# A nanobody against an HTH cro/C1-type protein from Oscillospiraceae

Target, an HTH cro/C1-type domain-containing protein (possibly a single domain of it): MKKEIRIPAYKRIWCKIRYYQQLNDITNETLAKYLNISVRTLSTYDKDAKNLTLGSIDGFLYNTGLSLEQLNTL

Starting nanobody: QVQLQESGGGLVQAGGSLRLSCAASGNISNILAMGWYRQAPGKERELVASILGRIDTNYADSVKGRFTISRDNAKNTVYLQMNSLKPEDTAVYYCAANDWRRLRPRLTRASDAAYWGQGTQVTVSS

Predicted structure:
């Protein structure tokens, strides 16, 4: 079965997280803390974010004060 | 649509401490960052301390180690604990908040603030 070409949801979310980081001059160390992951894992997600968990996303939203809707509108 | 109300200013001797509070009301879901600026007579308004989200704090070099910003999101209130006060800390202190819909939610320059409090005078005597 052929798949349609699309941007996976986890990639879209990861790109928004990185965009937020750039907008606010957040270090990789601080971003990793928000997500409760290692700095090395950030590089892994840059290549492929399929293992980005909802738990990590929730931590990021909690620490930034963003809603998921606000993150998606960045 | 966002109102900011400062309290806690006053007169204190050098070496003393004060705690400023700022309560936010109104459309507070638009706020991601809050902070404190100050303006001494004849000077431009300058950032003192800011907090983005829950834990990302920033301080002016002149106050590092003496001032602490904190935030109680349940009360929509930001605090500035000012210790080891010096006469040069004398200024009107202003609470400020961003609007998240801006490209840069972090507070650094005065132009980054969308909302301001009325100001509270802090005077440090020698």

The site on the target comprises the helical residues Tyr19, Tyr20, Leu23, Asn24, Thr30, Lys33, Tyr34, Tyr62, Asn63, Thr64 and Gln70, together with the loop residues Asp25, Ile26, Gly65, Leu66 and Leu74. Numbering runs sequentially along each chain and follows no antibody scheme.

All structures and binding effects here are computed, not measured. Each step makes one replacement in the current lead, the best design so far.

## Step 1: I55D

Ile55 lies in the binder's CDR2. The starting design has no reliable placement on the target, so no contacts can be assigned to it. The I55D variant is set against that design, and its predicted binding is superior.

A defined complex appears, in which Asp55 forms a salt bridge with target Lys33 and a hydrogen bond to target Tyr34. A carboxylate can pair with both an ammonium group and a phenolic hydroxyl, as isoleucine cannot, and this probably anchors the loop. I55D becomes the current lead.

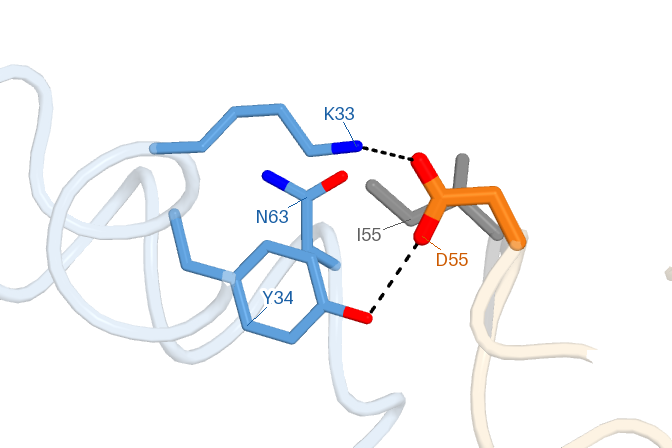
I55D near target Lys33, Tyr34 and Asn63, with the old side chain in gray, the new one in orange and target residues in blue. In every panel, a dashed line is a polar contact in that particular model; the discussion ignores those that don't recur across predictions.

## Step 2: R54F

The neighboring Arg54 hydrogen-bonds to target Tyr62, including its backbone, and rests against Tyr62 and Asn63. Its main chain also bonds to that of Asn63. For predicted binding, R54F is strongly detrimental.

The variant has no well-defined binding mode. Phenylalanine offers a surface for packing but no side-chain hydrogen-bond donors, which may be the decisive loss. Arg54 stays.

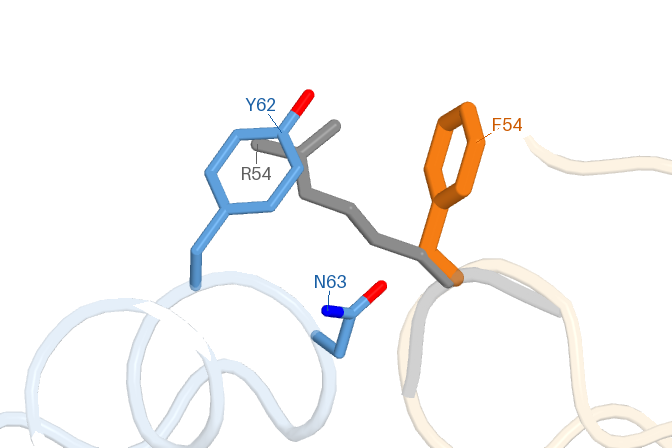
R54F overlaid on the earlier pose, beside target Tyr62 and Asn63.

## Step 3: L103A

In CDR3, Leu103 packs against target Leu23. L103A, when placed in the current lead, leaves predicted binding about where it was.

Ala103 only grazes Leu23, and elsewhere the backbone hydrogen bond from binder Ser29 to target Gln70 disappears. The leucine pairing seems to contribute little at this stage. With no gain, the replacement is not carried forward.

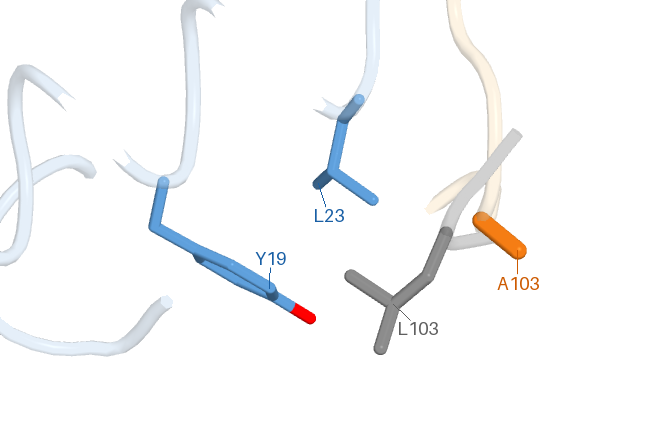
L103A beside target Tyr19 and Leu23.

## Step 4: R104W

Arg104, also in CDR3, makes only glancing contact with target Leu23 and Asn24. In terms of predicted binding, R104W makes the binder far inferior to the current lead.

No dependable pose remains. Such light contacts do not explain so large an effect, although the ring may fit poorly or the positive charge may matter near target Asp25. The lead is unchanged.

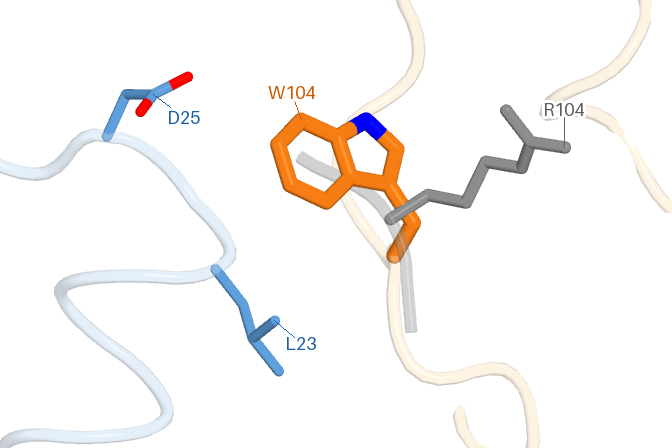
R104W with target Leu23 and Asp25.

## Step 5: G53L

Gly53 of CDR2 just brushes target Asn63 and Thr64. Variant G53L behaves in the model as a severely compromised binder.

It cannot be placed reliably on the target. Glycine takes up minimal room and permits backbone angles that other residues resist, and either property could be needed to position Arg54 and Asp55. Glycine is retained.

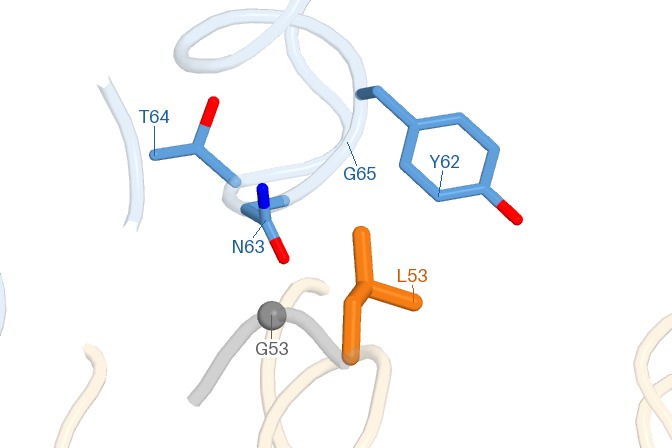
G53L alongside target residues Tyr62 to Gly65.

## Step 6: R104Q

Glutamine now replaces Arg104 at its light contact with target Leu23 and Asn24. Set against the current lead, the R104Q variant shows far inferior computed binding.

The complex is again undefined. Glutamine is slender and polar, so bulk alone cannot account for both results here. The shared loss of arginine's charge and reach is a likelier cause, and Arg104 is kept.

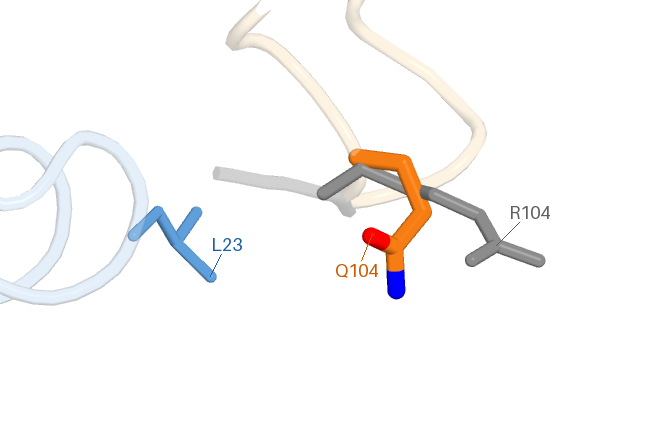
R104Q next to target Leu23.

## Step 7: R54V

Valine takes the place of Arg54, which bonds to and packs against target Tyr62 and Asn63. For binding to the target, R54V is predicted to be highly detrimental.

The model settles on no clear orientation. Valine can in principle still bond through its main chain, so the result suggests that the arginine side chain is needed as well. The variant is set aside.

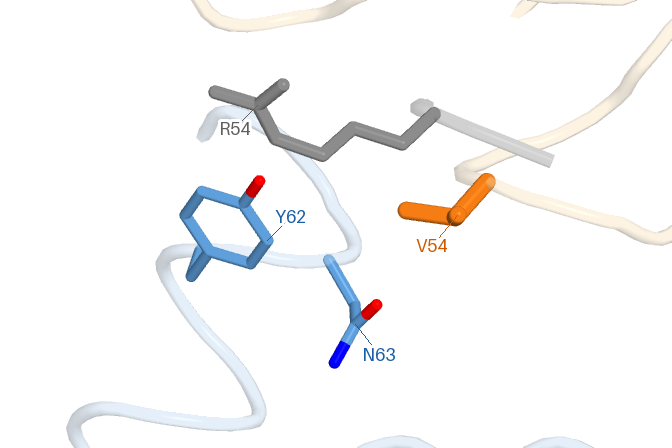
R54V with target Tyr62 and Asn63.

## Step 8: L32G

Leu32 of CDR1 lies against the target loop at Gly65 and Leu66. Placed in the current lead, L32G shifts predicted binding unfavorably.

The decline is plain, though not as steep as those at positions 53, 54 and 104, and the pose becomes uncertain. Target Gly65 leaves its backbone open to a close nonpolar partner, and removing the leucine probably uncovers this patch and loosens CDR1. Leu32 remains.

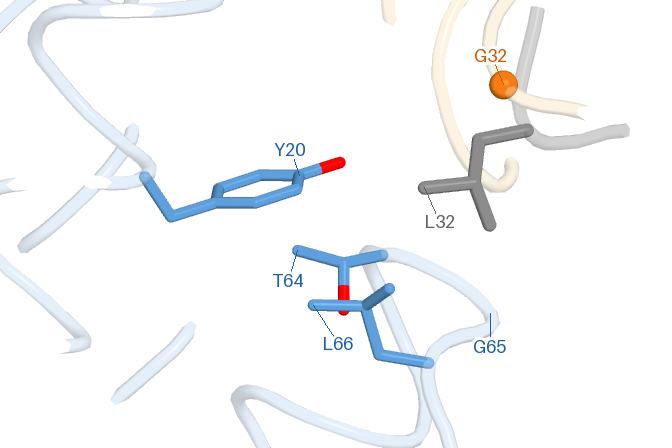
L32G near target Tyr20, Thr64, Gly65 and Leu66.

## Step 9: R54T

Threonine puts a hydroxyl where Arg54 engages target Tyr62 and Asn63. In terms of binding the target, R54T is expected to leave the binder well below the current lead.

No trustworthy complex emerges. Threonine can donate a hydrogen bond, but it is uncharged and probably too short to reproduce arginine's interactions with Tyr62. The lead keeps its arginine.

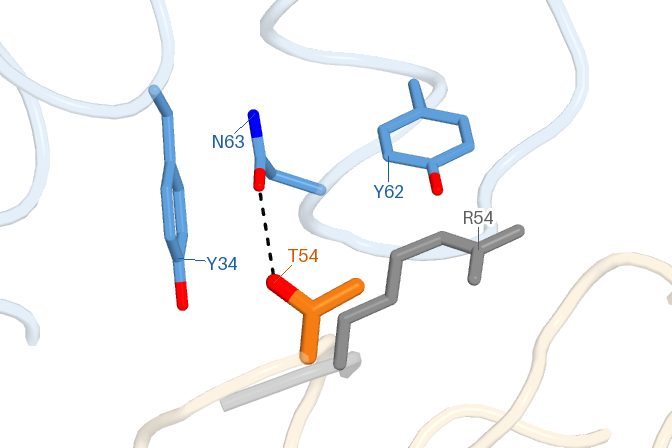
R54T overlaid among target Tyr34, Tyr62 and Asn63.

## Step 10: G53K

Lysine introduces a long, charged chain where Gly53 skims target Asn63 and Thr64. Variant G53K is modelled as a much weaker binder.

Its position on the target is unresolved. Since flexible, charged lysine fares like hydrophobic leucine, the difficulty seems to lie in space or backbone shape more than in polarity. The replacement is dropped.

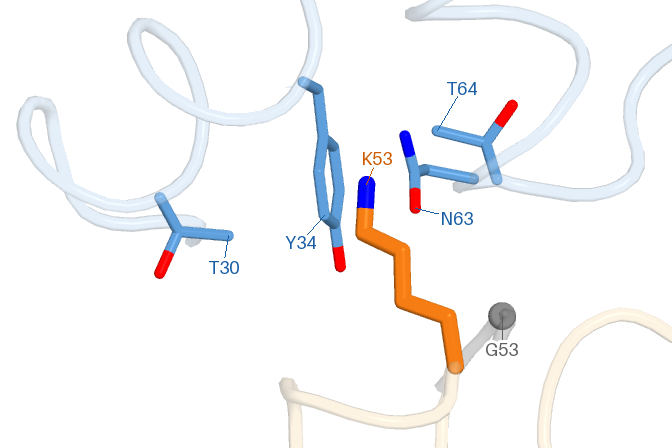
G53K overlaid on the earlier pose, with target Thr30, Tyr34, Asn63 and Thr64.

## Step 11: R106T

Arg106 of CDR3 hydrogen-bonds to the backbone of target Asn24. The R106T variant is compared with the current lead, and its predicted binding is markedly inferior.

The variant lacks a credible pose. Asn24 lies where a helix gives way to a loop, a setting that often leaves carbonyl oxygens free for a guanidinium group, and threonine presumably cannot reach them. Arg106 stays.

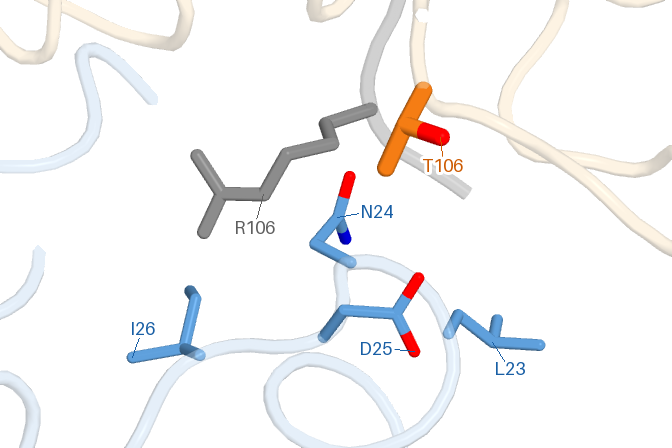
R106T beside target residues Leu23 to Ile26.

## Step 12: G53T

Threonine is a smaller addition at Gly53, which sits lightly against target Asn63 and Thr64. For modelled binding, G53T is strongly detrimental.

A defined interface is lost here too. Even a compact polar side chain appears to be too much, perhaps because it branches right beside the backbone. The lead stands.

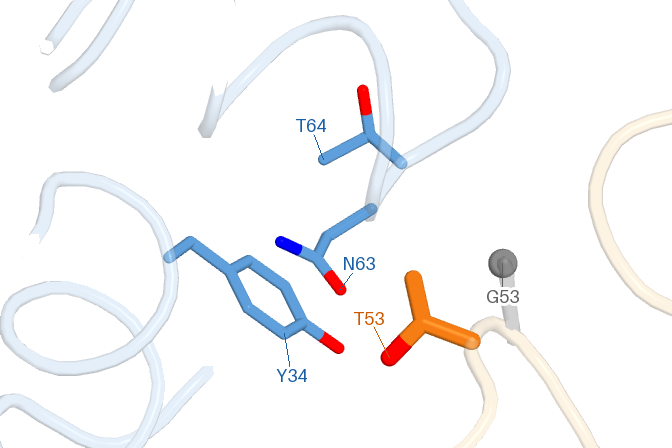
G53T overlaid near target Tyr34, Asn63 and Thr64.

## Step 13: G53I

Isoleucine brings a branched hydrocarbon to the same faint contact between Gly53 and target Asn63 and Thr64. G53I, when placed in the current lead, shifts computed binding sharply for the worse.

No firm binding mode is found. Hydrophobic, polar and charged residues have now given the same result, consistent with a need for glycine's size or conformational freedom. Gly53 is kept.

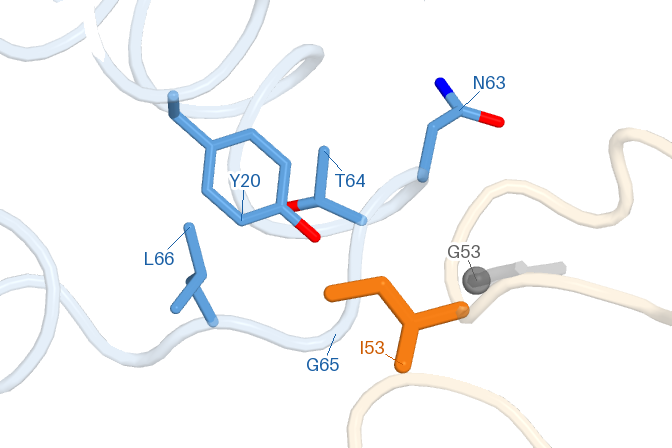
G53I overlaid with target Tyr20 and residues Asn63 to Leu66.

## Step 14: W100L

Trp100 of CDR3 packs against Gln70 and Thr73, near the target's C-terminus. In terms of predicted binding, W100L makes the binder far inferior to the current lead.

The placement becomes unreliable. Leucine may suit these polar neighbors poorly or alter the shape of CDR3, but the contacts alone do not establish the cause. The lead does not change.

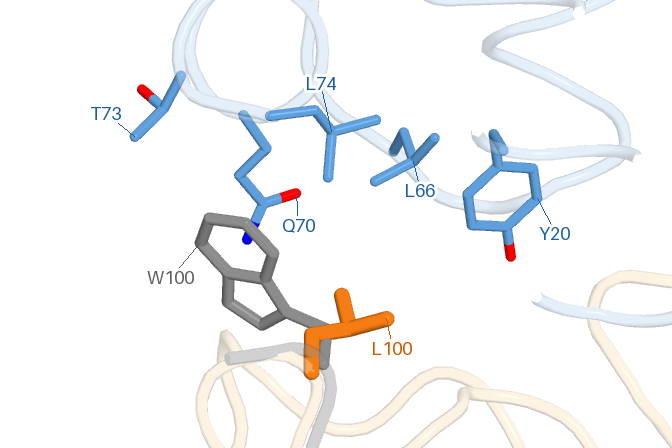
W100L overlaid near target Tyr20, Leu66, Gln70, Thr73 and Leu74.

## Step 15: P105V

Pro105, between binder Arg104 and Arg106, rests on target Leu23 and Asn24. Variant P105V behaves in the model as an improved binder.

Val105 packs against target Tyr20 and makes a backbone hydrogen bond to Asn24, while binder Leu52 loses its packing on Asn24. Proline has no amide hydrogen and restricts the main chain, so valine probably frees CDR3 to bond along the end of this helix. The design carrying I55D and P105V becomes the current lead.

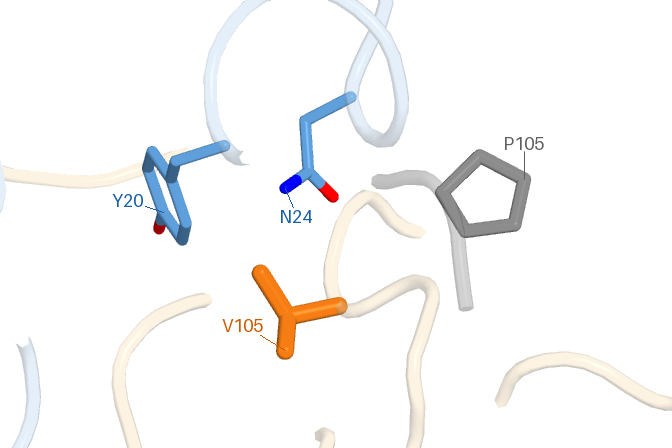
P105V with target Tyr20 and Asn24, the old binder laid onto the new pose.

## Step 16: W100D

Aspartate replaces Trp100, which still lies against target Gln70 and Thr73. The W100D variant is set against the current lead, and its predicted binding is far superior.

Asp100 itself makes no persistent contact with the target, but the interface changes around it. Binder Asn30 gains a hydrogen bond to Gln70, and Leu103 gains packing on Tyr19 and a backbone hydrogen bond to Asn24. Val105 gives up its packing on Tyr20, and Arg106 its packing on Asn24.

The benefit therefore seems indirect. Removing bulk is unlikely to be the whole explanation, given the leucine result, although that was obtained with Pro105 still present. A small, acidic residue may help the arginine-rich CDR3 adopt a better-fitting shape. W100D joins the current lead.

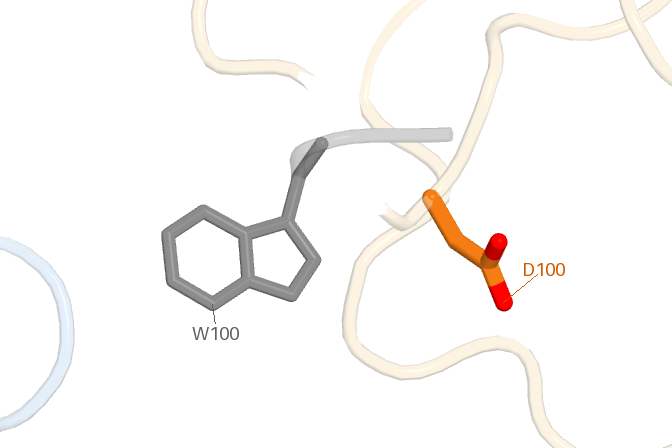
W100D, the old binder laid onto the new pose, with no target residue close enough to be drawn.

## Step 17: R54S

In this lead, Arg54 retains its hydrogen bonds and packing at target Tyr62 and Asn63. For predicted binding, replacing it with serine is severely detrimental.

The pose dissolves despite the changes in CDR3. Like phenylalanine, valine and threonine, serine lacks a long chain ending in charged hydrogen-bond donors, which is probably what this position requires. Arg54 is retained.

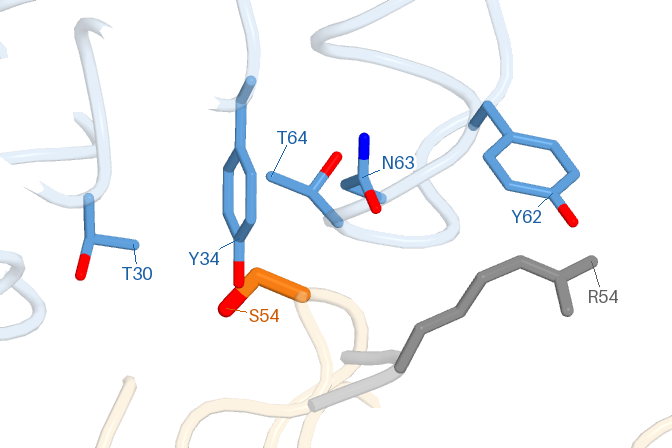
R54S overlaid near target Thr30, Tyr34, Tyr62, Asn63 and Thr64.

## The final design

The best design carries I55D, W100D and P105V. It has a well-defined modelled interface and is predicted to bind far better than the starting nanobody.

Final nanobody: QVQLQESGGGLVQAGGSLRLSCAASGNISNILAMGWYRQAPGKERELVASILGRDDTNYADSVKGRFTISRDNAKNTVYLQMNSLKPEDTAVYYCAANDDRRLRVRLTRASDAAYWGQGTQVTVSS

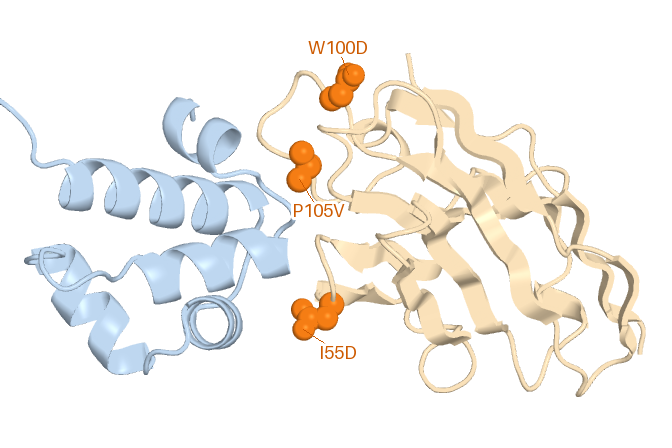
The whole final complex, with the target in pale blue, the binder in pale orange and the side chains that differ from the start as orange spheres.

## What the target asks of a binder

In CDR2, the predictions favor glycine at 53, arginine at 54 and aspartate at 55. Arg54 engages target Tyr62 and Asn63, while Asp55 pairs with Lys33 and Tyr34. Nearby, Leu52 packs on target Ile26.

In CDR3, they favor arginines and an accessible main chain facing the target's Leu23 to Asp25 segment. In the final model, Arg104 bonds to the Leu23 backbone and forms a salt bridge with Asp25, and Arg106 bonds to the backbone of Asn24 and Asp25. The main chains of Leu103, Val105 and Arg106 all bond to Asn24. Valine is preferred to proline at 105, and with it aspartate is preferred to tryptophan at 100. Leu103 packs on target Tyr19 and Leu23, though alanine did about as well in an earlier lead.

In CDR1, they favor keeping the nonpolar Leu32 over target Gly65 and Leu66, with Ser29 and Asn30 hydrogen-bonding to Gln70.

The changes to avoid, by these predictions, are adding a side chain at 53, giving up arginine at 54, 104 or 106, and stripping position 32 to glycine. Leucine at 100 also fared poorly in the one background tested. A residue with little direct contact, such as Gly53 or Asp100, can matter as much to predicted binding as one bonded firmly to the target.